Q: What are the two sequences?

A: The target is an RCK N-terminal domain-containing protein from Planctomycetota: MPGTYRSEGRMRGHVIIAGYGVGGRFIAEYLKACGVPFVIVEMNPNTCAAQRNIGNQIIEGDISSEEILRKAGIDTASVLALAIPDEDAALRATEAANTIRPEIHIIASTRYTSTGLQALQRGADEVIVAEQAVAQEFYRRIANYMRAHAEAASP

The starting binder, a 68-residue minibinder, is: MTLEEQLKELKKIEKTVKAQRKEFKKEMKKKGISKKVADEIDEMFERFIAFIERLQKEVKVEIELENQ

Predicted starting complex, target first:
């Protein structure tokens, strides 16, 4: 349920971040700031080694593998965040995740706004264009702060 | 996306945010926003840029590992 989070070190109610490119790195930072637990799944062994050294929970592997999805805790996760820029890989991961747990909430992050969004929506609940979302979210937060503190903005 | 491509993307994002920072400074002066609020917003930009630069450093370390 929303608002209930157990910080016991067991991975339940967490976010699985699939892919640790630019999009995945921004998602992780946001989740850290919100106190939301997460685990990263990444195929690049050098990224995994470096990130593990700075304390991130990271699993080296292919997110489309049943073994890797279960290792990442798909059965108890709240969200699977697909931050994989390769559309075919993201589709395979979506299908694999839905096969194991059809009710999992999937948020897909794509580099392509039109064609990629359509392909991912067949298995995804939401789609975010990572570069646009980061810039827009940052700008939105600044604009909201200005609006809340601007005396010139009257009803 | 290769690590080199990630680094290029992070640099592009940093450039975009720096441009946004300049635009916001102009807008705040135009609208007469108080110095206190303007400084707080500028600090938010500075922290975000520092975060992007930290990510660039992490990617550079990963590139060095890849080249070993």
């Amino acid at each position: 349920m929303p608002g209930t989070y157990r910080s016991e070190g067991r991975m339940r109610g967490h976010v699985i971040i699939a892919g640790y490119g630019v999009g995945g790195r921004f998602i992780a930072e946001y989740l850290k700031a919100c106190g939301v637990p997460f685990v990263i799944v990444e195929m690049n062994p050098n990224t995994c080694a470096a990130q593990r050294n700075i304390g991130n929970q990271i699993i080296e592997g292919d997110i489309s593998s049943e073994e890797i999805l279960r290792k990442a805790g798909i059965d108890t996760a709240s969200v699977l965040a697909l931050a994989i820029p390769d559309e075919d890989a993201a589709l395979r991961a979506t299908e694999a995740a839905n096969t194991i747990r059809p009710e999992i909430h999937i948020i897909a992050s794509t580099r392509y706004t039109s064609t990629g969004l359509q392909a991912l929506q067949r298995g995804a609940d939401e789609v975010i264009v990572a570069e646009q979302a980061v810039a827009q979210e940052f700008y939105r937060r600044i604009a909201n702060y200005m609006r809340a503190h601007a005396e010139a903005a009257s009803p | 996306m290769t690590l080199e491509e990630q680094l290029k993307e992070l640099k592009k994002i940093e450039k975009t945010v720096k441009a946004q920072r300049k635009e916001f400074k102009k807008e705040m002066k135009k609208k007469g926003i108080s110095k206190k609020v303007a400084d707080e917003i500028d600090e938010m930009f500075e922290r975000f840029i520092a975060f992007i630069e930290r990510l660039q450093k992490e990617v550079k370390v990963e590139i060095e590992l890849e080249n070993q």

Q: Where does the binder sit?

A: Its two helices lie across a mostly helical site. This includes a nonpolar stretch formed by the target's V22, F26, F138, Y139, I142 and M146, and a more polar region around its R25, E29, T47 and Q51. All structures and binding effects here are predictions from modelled interfaces, with nothing measured. Each step changes the baseline, the best design so far.

Q: The first step is E58K, in the binder's second helix. What happens?

A: It is predicted to be strongly deleterious. E58 hydrogen-bonds to the target's Q51, and with lysine there is no reliable bound structure to inspect. Losing that bond and bringing a positive charge near the target's R25 could both contribute. The starting design remains the baseline.

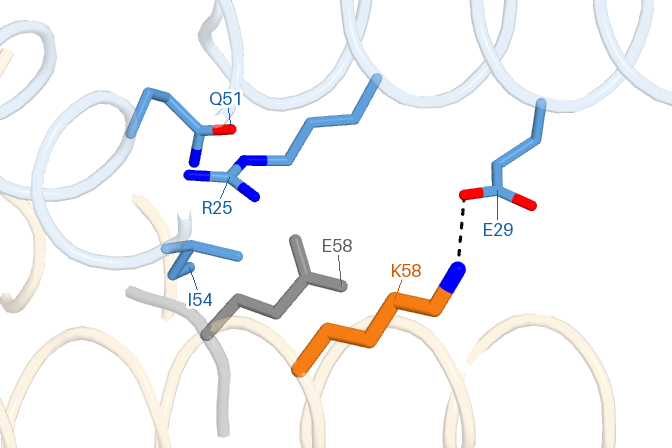
E58K near the target's R25, E29, Q51 and I54, with the old side chain gray, the new one orange and target residues blue. These views use one predicted model apiece and draw its polar contacts as dashes; only those that persist from model to model count as bonds in the text.

Q: What about M1Q, at the N terminus?

A: The change is predicted to be beneficial and enters the baseline. Methionine only grazes the target's P85 and R111, whereas glutamine rests against P85. That closer fit may help, although binder I52 loses contact with the target's F26.

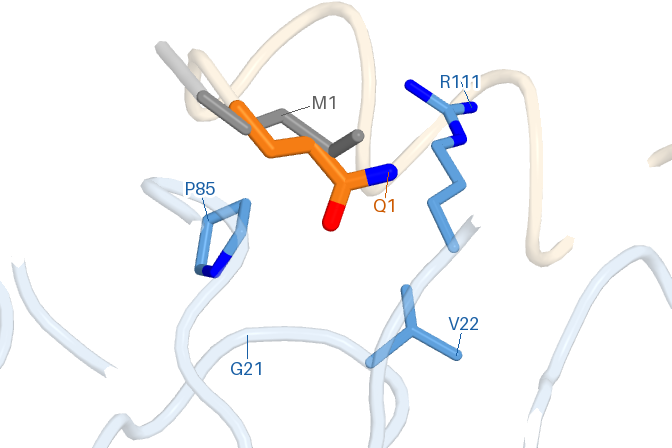
M1Q with the target's G21, V22, P85 and R111.

Q: How do E40L and L65Y fare together?

A: The pair is predicted to be strongly deleterious and is dropped. In the second helix, E40 hydrogen-bonds to the target's Y145, and L65 lies against its N46 and A50. The variant cannot be placed with confidence. Leucine cannot form that bond and tyrosine may be too bulky, but their effects are not separated.

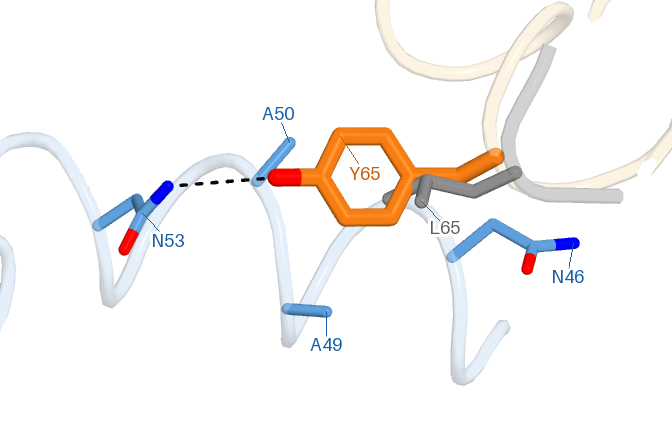
L65Y with the target's N46, A49, A50 and N53.

Q: And E27K, in the first helix?

A: This is predicted to be deleterious, so E27 stays. The glutamate merely brushes the target's M146, and lysine makes no consistent contact. Binder M44 loses the target's I142, and F48 loses its F26, so the charge reversal may act indirectly.

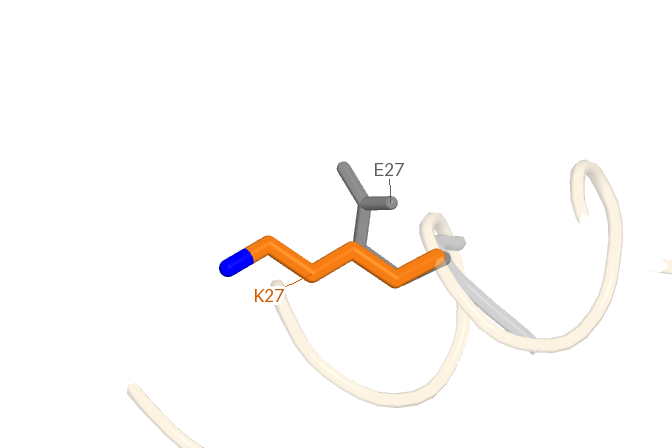
E27K, with the old binder laid onto the new pose and no target residue close enough to draw.

Q: What comes of I13W with F51K?

A: Together they are predicted to be deleterious, and neither is kept. I13, in the first helix, touches the target's F26, and tryptophan also reaches its V22 and A135. Binder F51, in the second helix, leans on the target's F26 and E29, which lysine scarcely reaches. Contacts form nearby, but others with the target's I142, M146 and H149 disappear, suggesting that the binder shifts. Either change could be responsible.

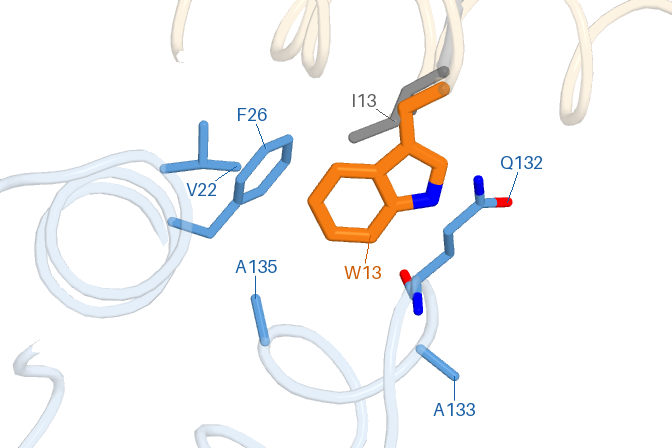
I13W with the target's V22, F26, Q132, A133 and A135.

Q: Next come F24M and L55N, one in each helix. What is the result?

A: They are predicted to be beneficial, and both join the baseline. M24 covers the same target residues as phenylalanine: Y139, I142, A143 and M146. N55, like leucine, sits against the target's R25. Binder V17 and Q20 now meet the target's A135, with Q20 hydrogen-bonding to its backbone. Flexible methionine may let the first helix settle closer, but neither change can take the credit alone.

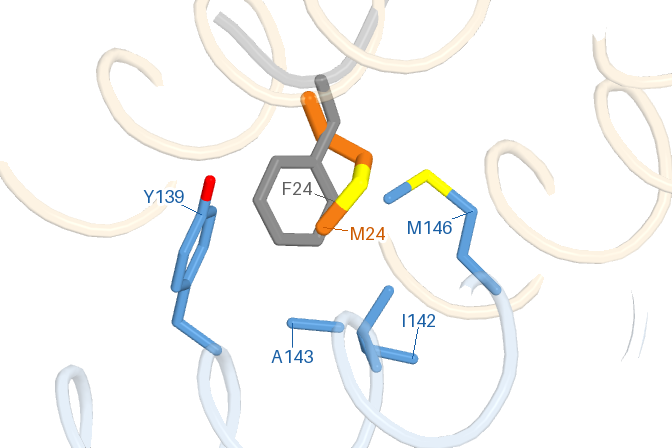
F24M with the target's Y139, I142, A143 and M146.

Q: What do E62W and E66H do, near the C terminus?

A: The combination is predicted to be strongly deleterious and is discarded. E62 forms a salt bridge with the target's R25, hydrogen-bonds to its T47 and Q51, and touches its N46 and A50. E66 only skims N46. No dependable pose emerges for the variant. Tryptophan cannot reproduce that polar network, making it the likelier cause, though the histidine may contribute.

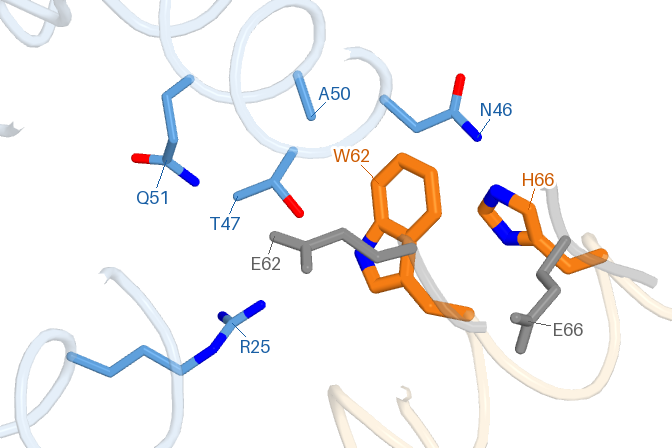
E62W and E66H with the target's R25, N46, T47, A50 and Q51.

Q: How about V37T, early in the second helix?

A: It is predicted to be neutral, and the baseline keeps valine. V37 rests on the target's H149, while the similarly shaped but more polar threonine only brushes Y145 and H149. This peripheral contact seems to matter little.

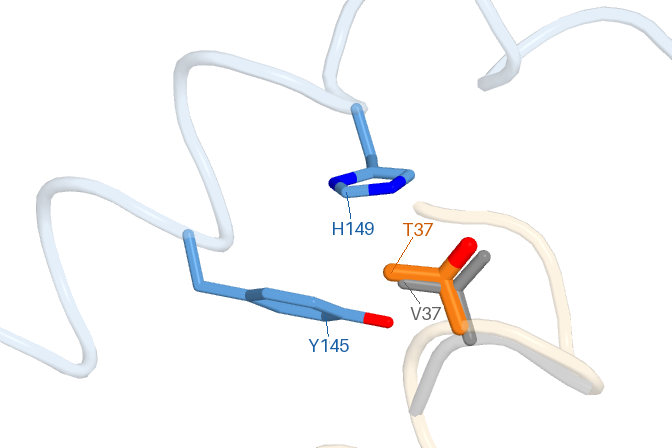
V37T with the target's Y145 and H149.

Q: What does E9L do in the first helix?

A: On this baseline it is predicted to be strongly deleterious, so it is rejected. E9 touches the target's V22 and E131 and hydrogen-bonds to the E131 backbone, despite the neighbouring negative charges. Leucine keeps the contacts and removes the repulsion, but loses the bond. The target's R25 also trades partners, losing binder Q6 and V59 while bonding to N55 and E58. That rearrangement may contribute to the cost.

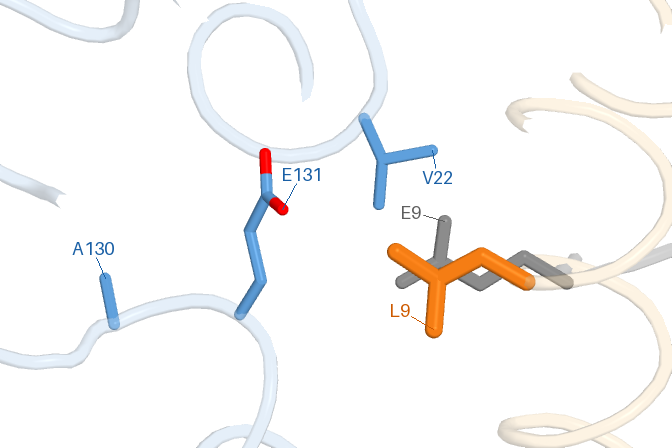
E9L with the target's V22, A130 and E131.

Q: And K31L, toward the end of that helix?

A: Leucine is predicted to be deleterious and is not carried forward. K31 hardly reaches the target's M146, whereas L31 nestles against M146 and A150. However, binder T16, V17 and Q20 all lose the target's A135. The new nonpolar contact may come at the expense of seating the middle of the helix.

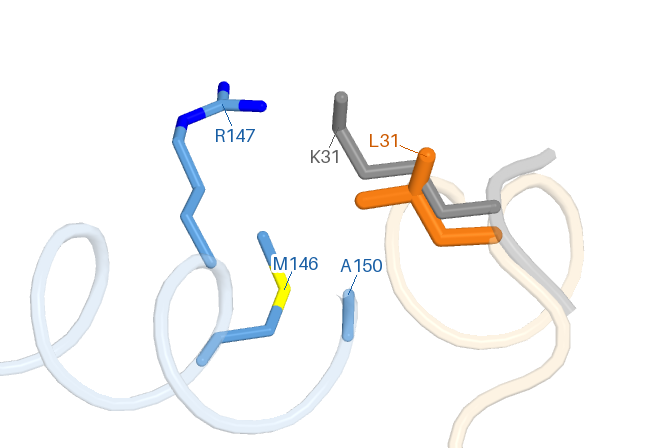
K31L with the target's M146, R147 and A150.

Q: What is the effect of E9D?

A: The change is predicted to be deleterious, leaving the baseline as it is. Aspartate loses glutamate's contacts with the target's V22 and E131, including the backbone bond, yet its charge remains near E131. It appears to keep the repulsion while being too short to make up for it.

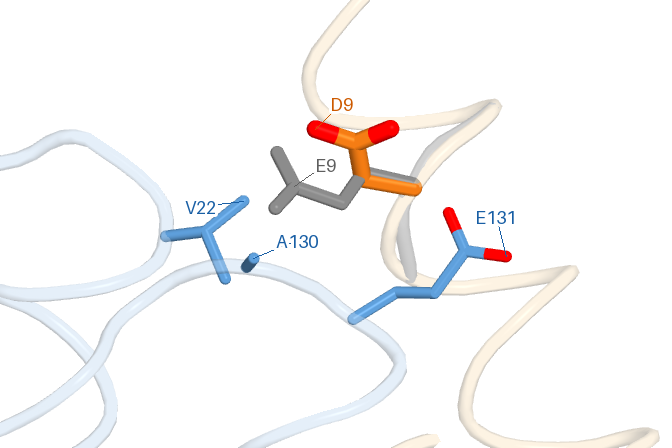
E9D with the target's V22, A130 and E131.

Q: What about E40Q?

A: It is predicted to be deleterious, so E40 is retained. The hydrogen bond to the target's Y145 disappears, and glutamine finds no lasting partner. Binder Q20 also loses the target's A135. A carboxylate probably accepts the tyrosine's hydrogen bond better than an amide does.

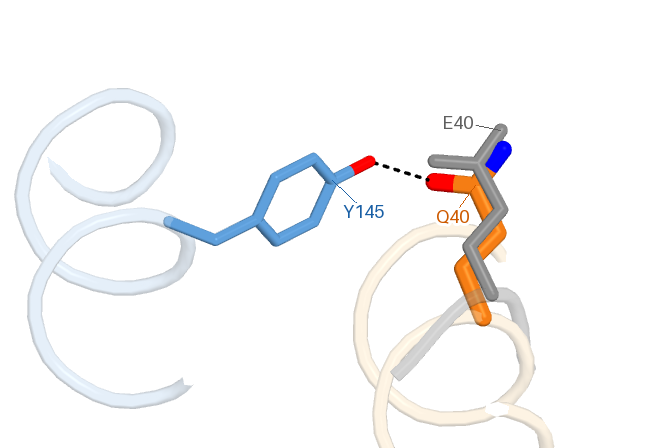
E40Q with the target's Y145.

Q: How does E62S fare?

A: Serine is predicted to be strongly deleterious and is set aside. The model cannot settle on a pose once glutamate's links to the target's R25, T47 and Q51 are removed. With both small serine and bulky tryptophan disfavored, the latter alongside E66H, glutamate's charge and reach look important.

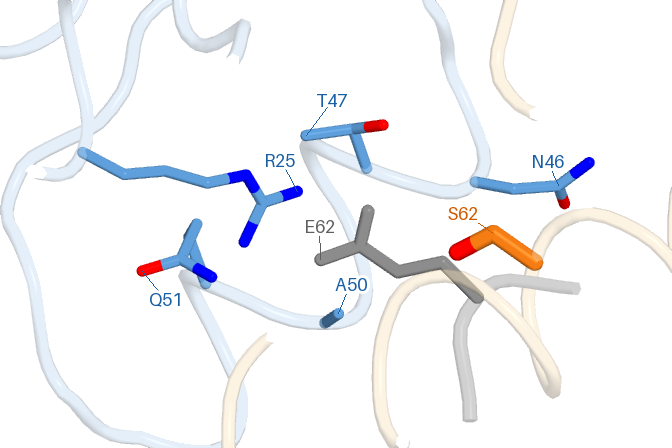
E62S with the target's R25, N46, T47, A50 and Q51.

Q: What happens with the binder's F51I?

A: This is predicted to be beneficial and becomes part of the baseline. Isoleucine gives up phenylalanine's contact with the target's F26 but stays against E29. Binder N55 moves from the target's R25 to a hydrogen bond with E29. The smaller nonpolar side chain may leave room for that bond.

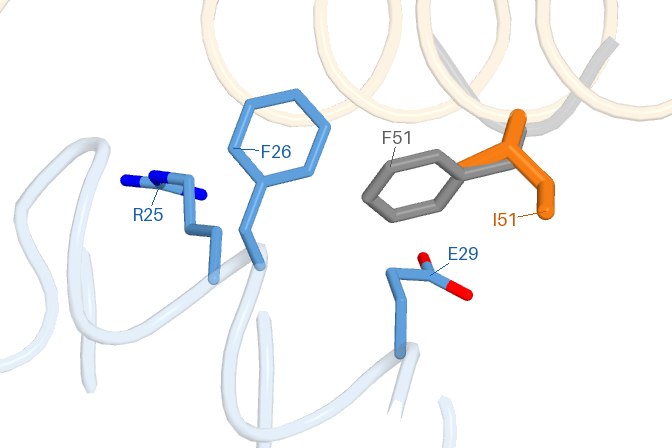
F51I with the target's R25, F26 and E29.

Q: And Q20R together with M24S?

A: The two are predicted to be deleterious, and neither stays. Arginine hydrogen-bonds to the target's Y139 but loses glutamine's bond to the A135 backbone, and binder T16 and V17 also leave A135. Serine abandons the nonpolar patch that M24 covers. Either loss could matter.

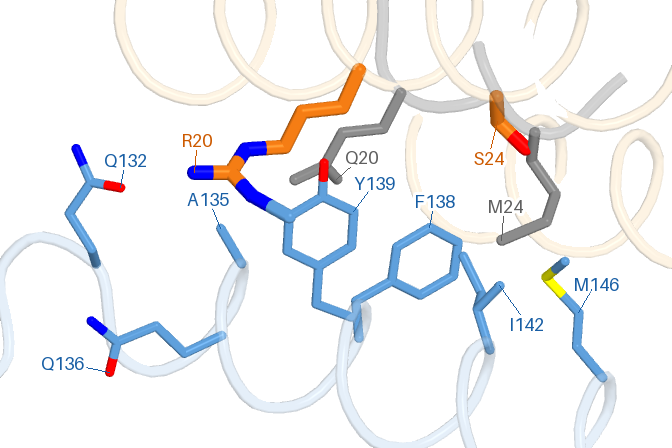
Q20R and M24S with the target's Q132, A135, Q136, F138, Y139, I142 and M146.

Q: What does M24A do alone?

A: It is predicted to be neutral, and the baseline retains methionine. Alanine only grazes the target's Y139 and M146, so methionine's broader coverage seems dispensable. The previous step's cost may therefore reflect Q20R, or serine's polarity and weaker helix preference, more than lost bulk.

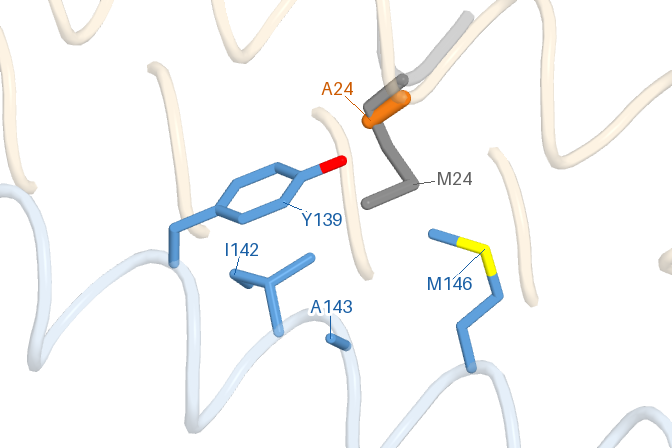
M24A with the target's Y139, I142, A143 and M146.

Q: What about E9I with E58R?

A: This pairing is predicted to be strongly deleterious and is dropped. E9 lies against the target's V22 and E131, while E58 bonds to its Q51 and touches its I54. The variant's placement is too uncertain to read contacts from. The result echoes E58K, pointing to positive charge at 58, but isoleucine may share the blame.

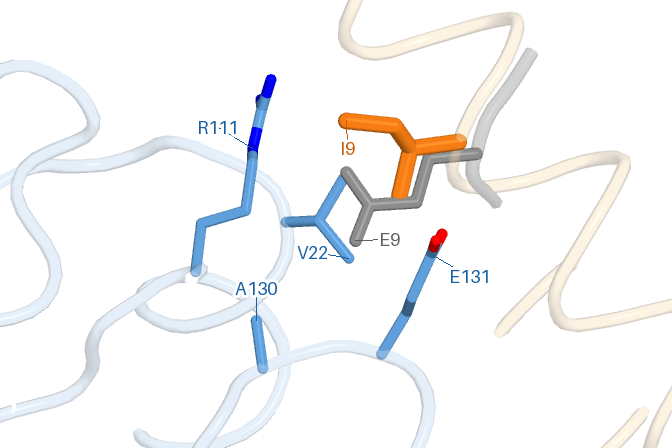
E9I with the target's V22, R111, A130 and E131.

Q: How do E9Y and L65N turn out?

A: They are predicted to be deleterious, so the baseline stands. Tyrosine keeps the target's V22 and E131 and adds a hydrogen bond to its Q132 backbone. Asparagine bonds to the target's N46 backbone but loses leucine's contact with A50. Burying polar groups costs them their bonds to water, which may offset the gains, but the contacts do not settle the cause.

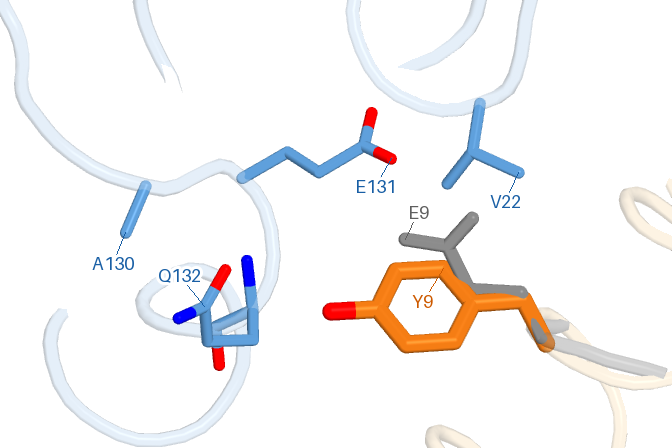
E9Y with the target's V22, A130, E131 and Q132.

Q: What does E9L do on the present baseline?

A: Here it is predicted to be neutral, and E9 stays. Leucine again touches the target's V22 and E131 without the repulsion, while binder Q1 gains hydrogen bonds to E131 and the V22 backbone. This baseline differs from the earlier one only by F51I, and its E9 already lacks the backbone bond, so there may be less to lose.

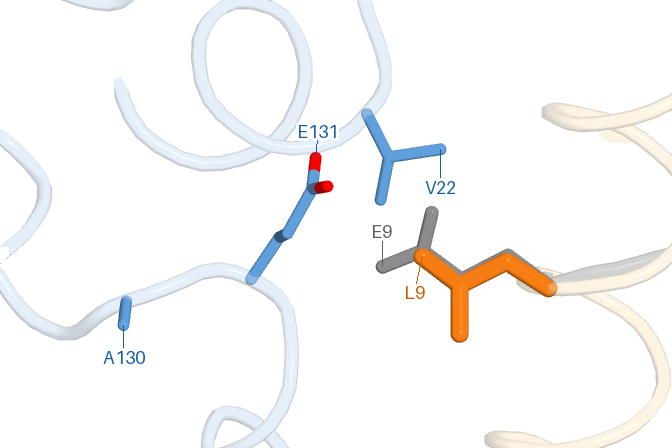
E9L with the target's V22, A130 and E131.

Q: Which design is best overall?

A: The one carrying M1Q, F24M, F51I and L55N, which is predicted to be far better than the start and has a confidently modelled interface: QTLEEQLKELKKIEKTVKAQRKEMKKEMKKKGISKKVADEIDEMFERFIAIIERNQKEVKVEIELENQ

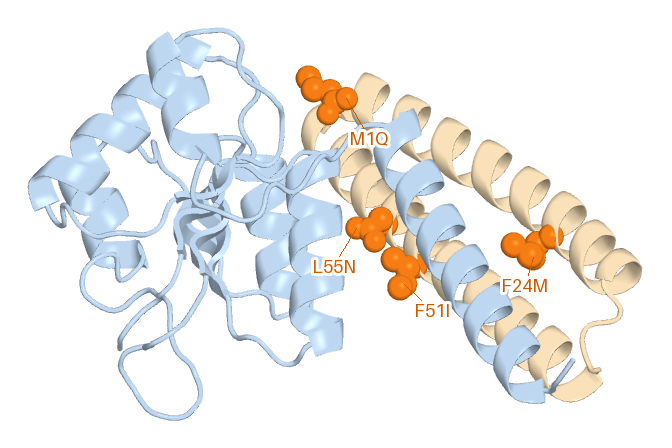
The final complex, with the target pale blue, the binder pale orange and side chains that differ from the start as orange spheres.

Q: What does this target want from a binder?

A: The predictions favor glutamates at binder position 62, facing the target's R25, T47 and Q51, at 58, facing its Q51, and at 40, facing its Y145. Between these anchors, nonpolar binder residues such as L10, I13, V17, I41, M44, F45 and F48 cover the stretch from the target's V22 and F26 to its F138, I142 and M146, though most are not varied here. The best design also sets Q1 at the N terminus, Q20 against the target's A135, and a compact I51 and polar N55 beside its E29. Binder position 24 accepts methionine or alanine, and 37 valine or threonine.

The predictions disfavor replacing the anchoring glutamates, especially with a positive charge at 58, as well as lysine at 27 and leucine at 31. At position 9, aspartate is disfavored, leucine depends on the background, and nothing tried improves on glutamate.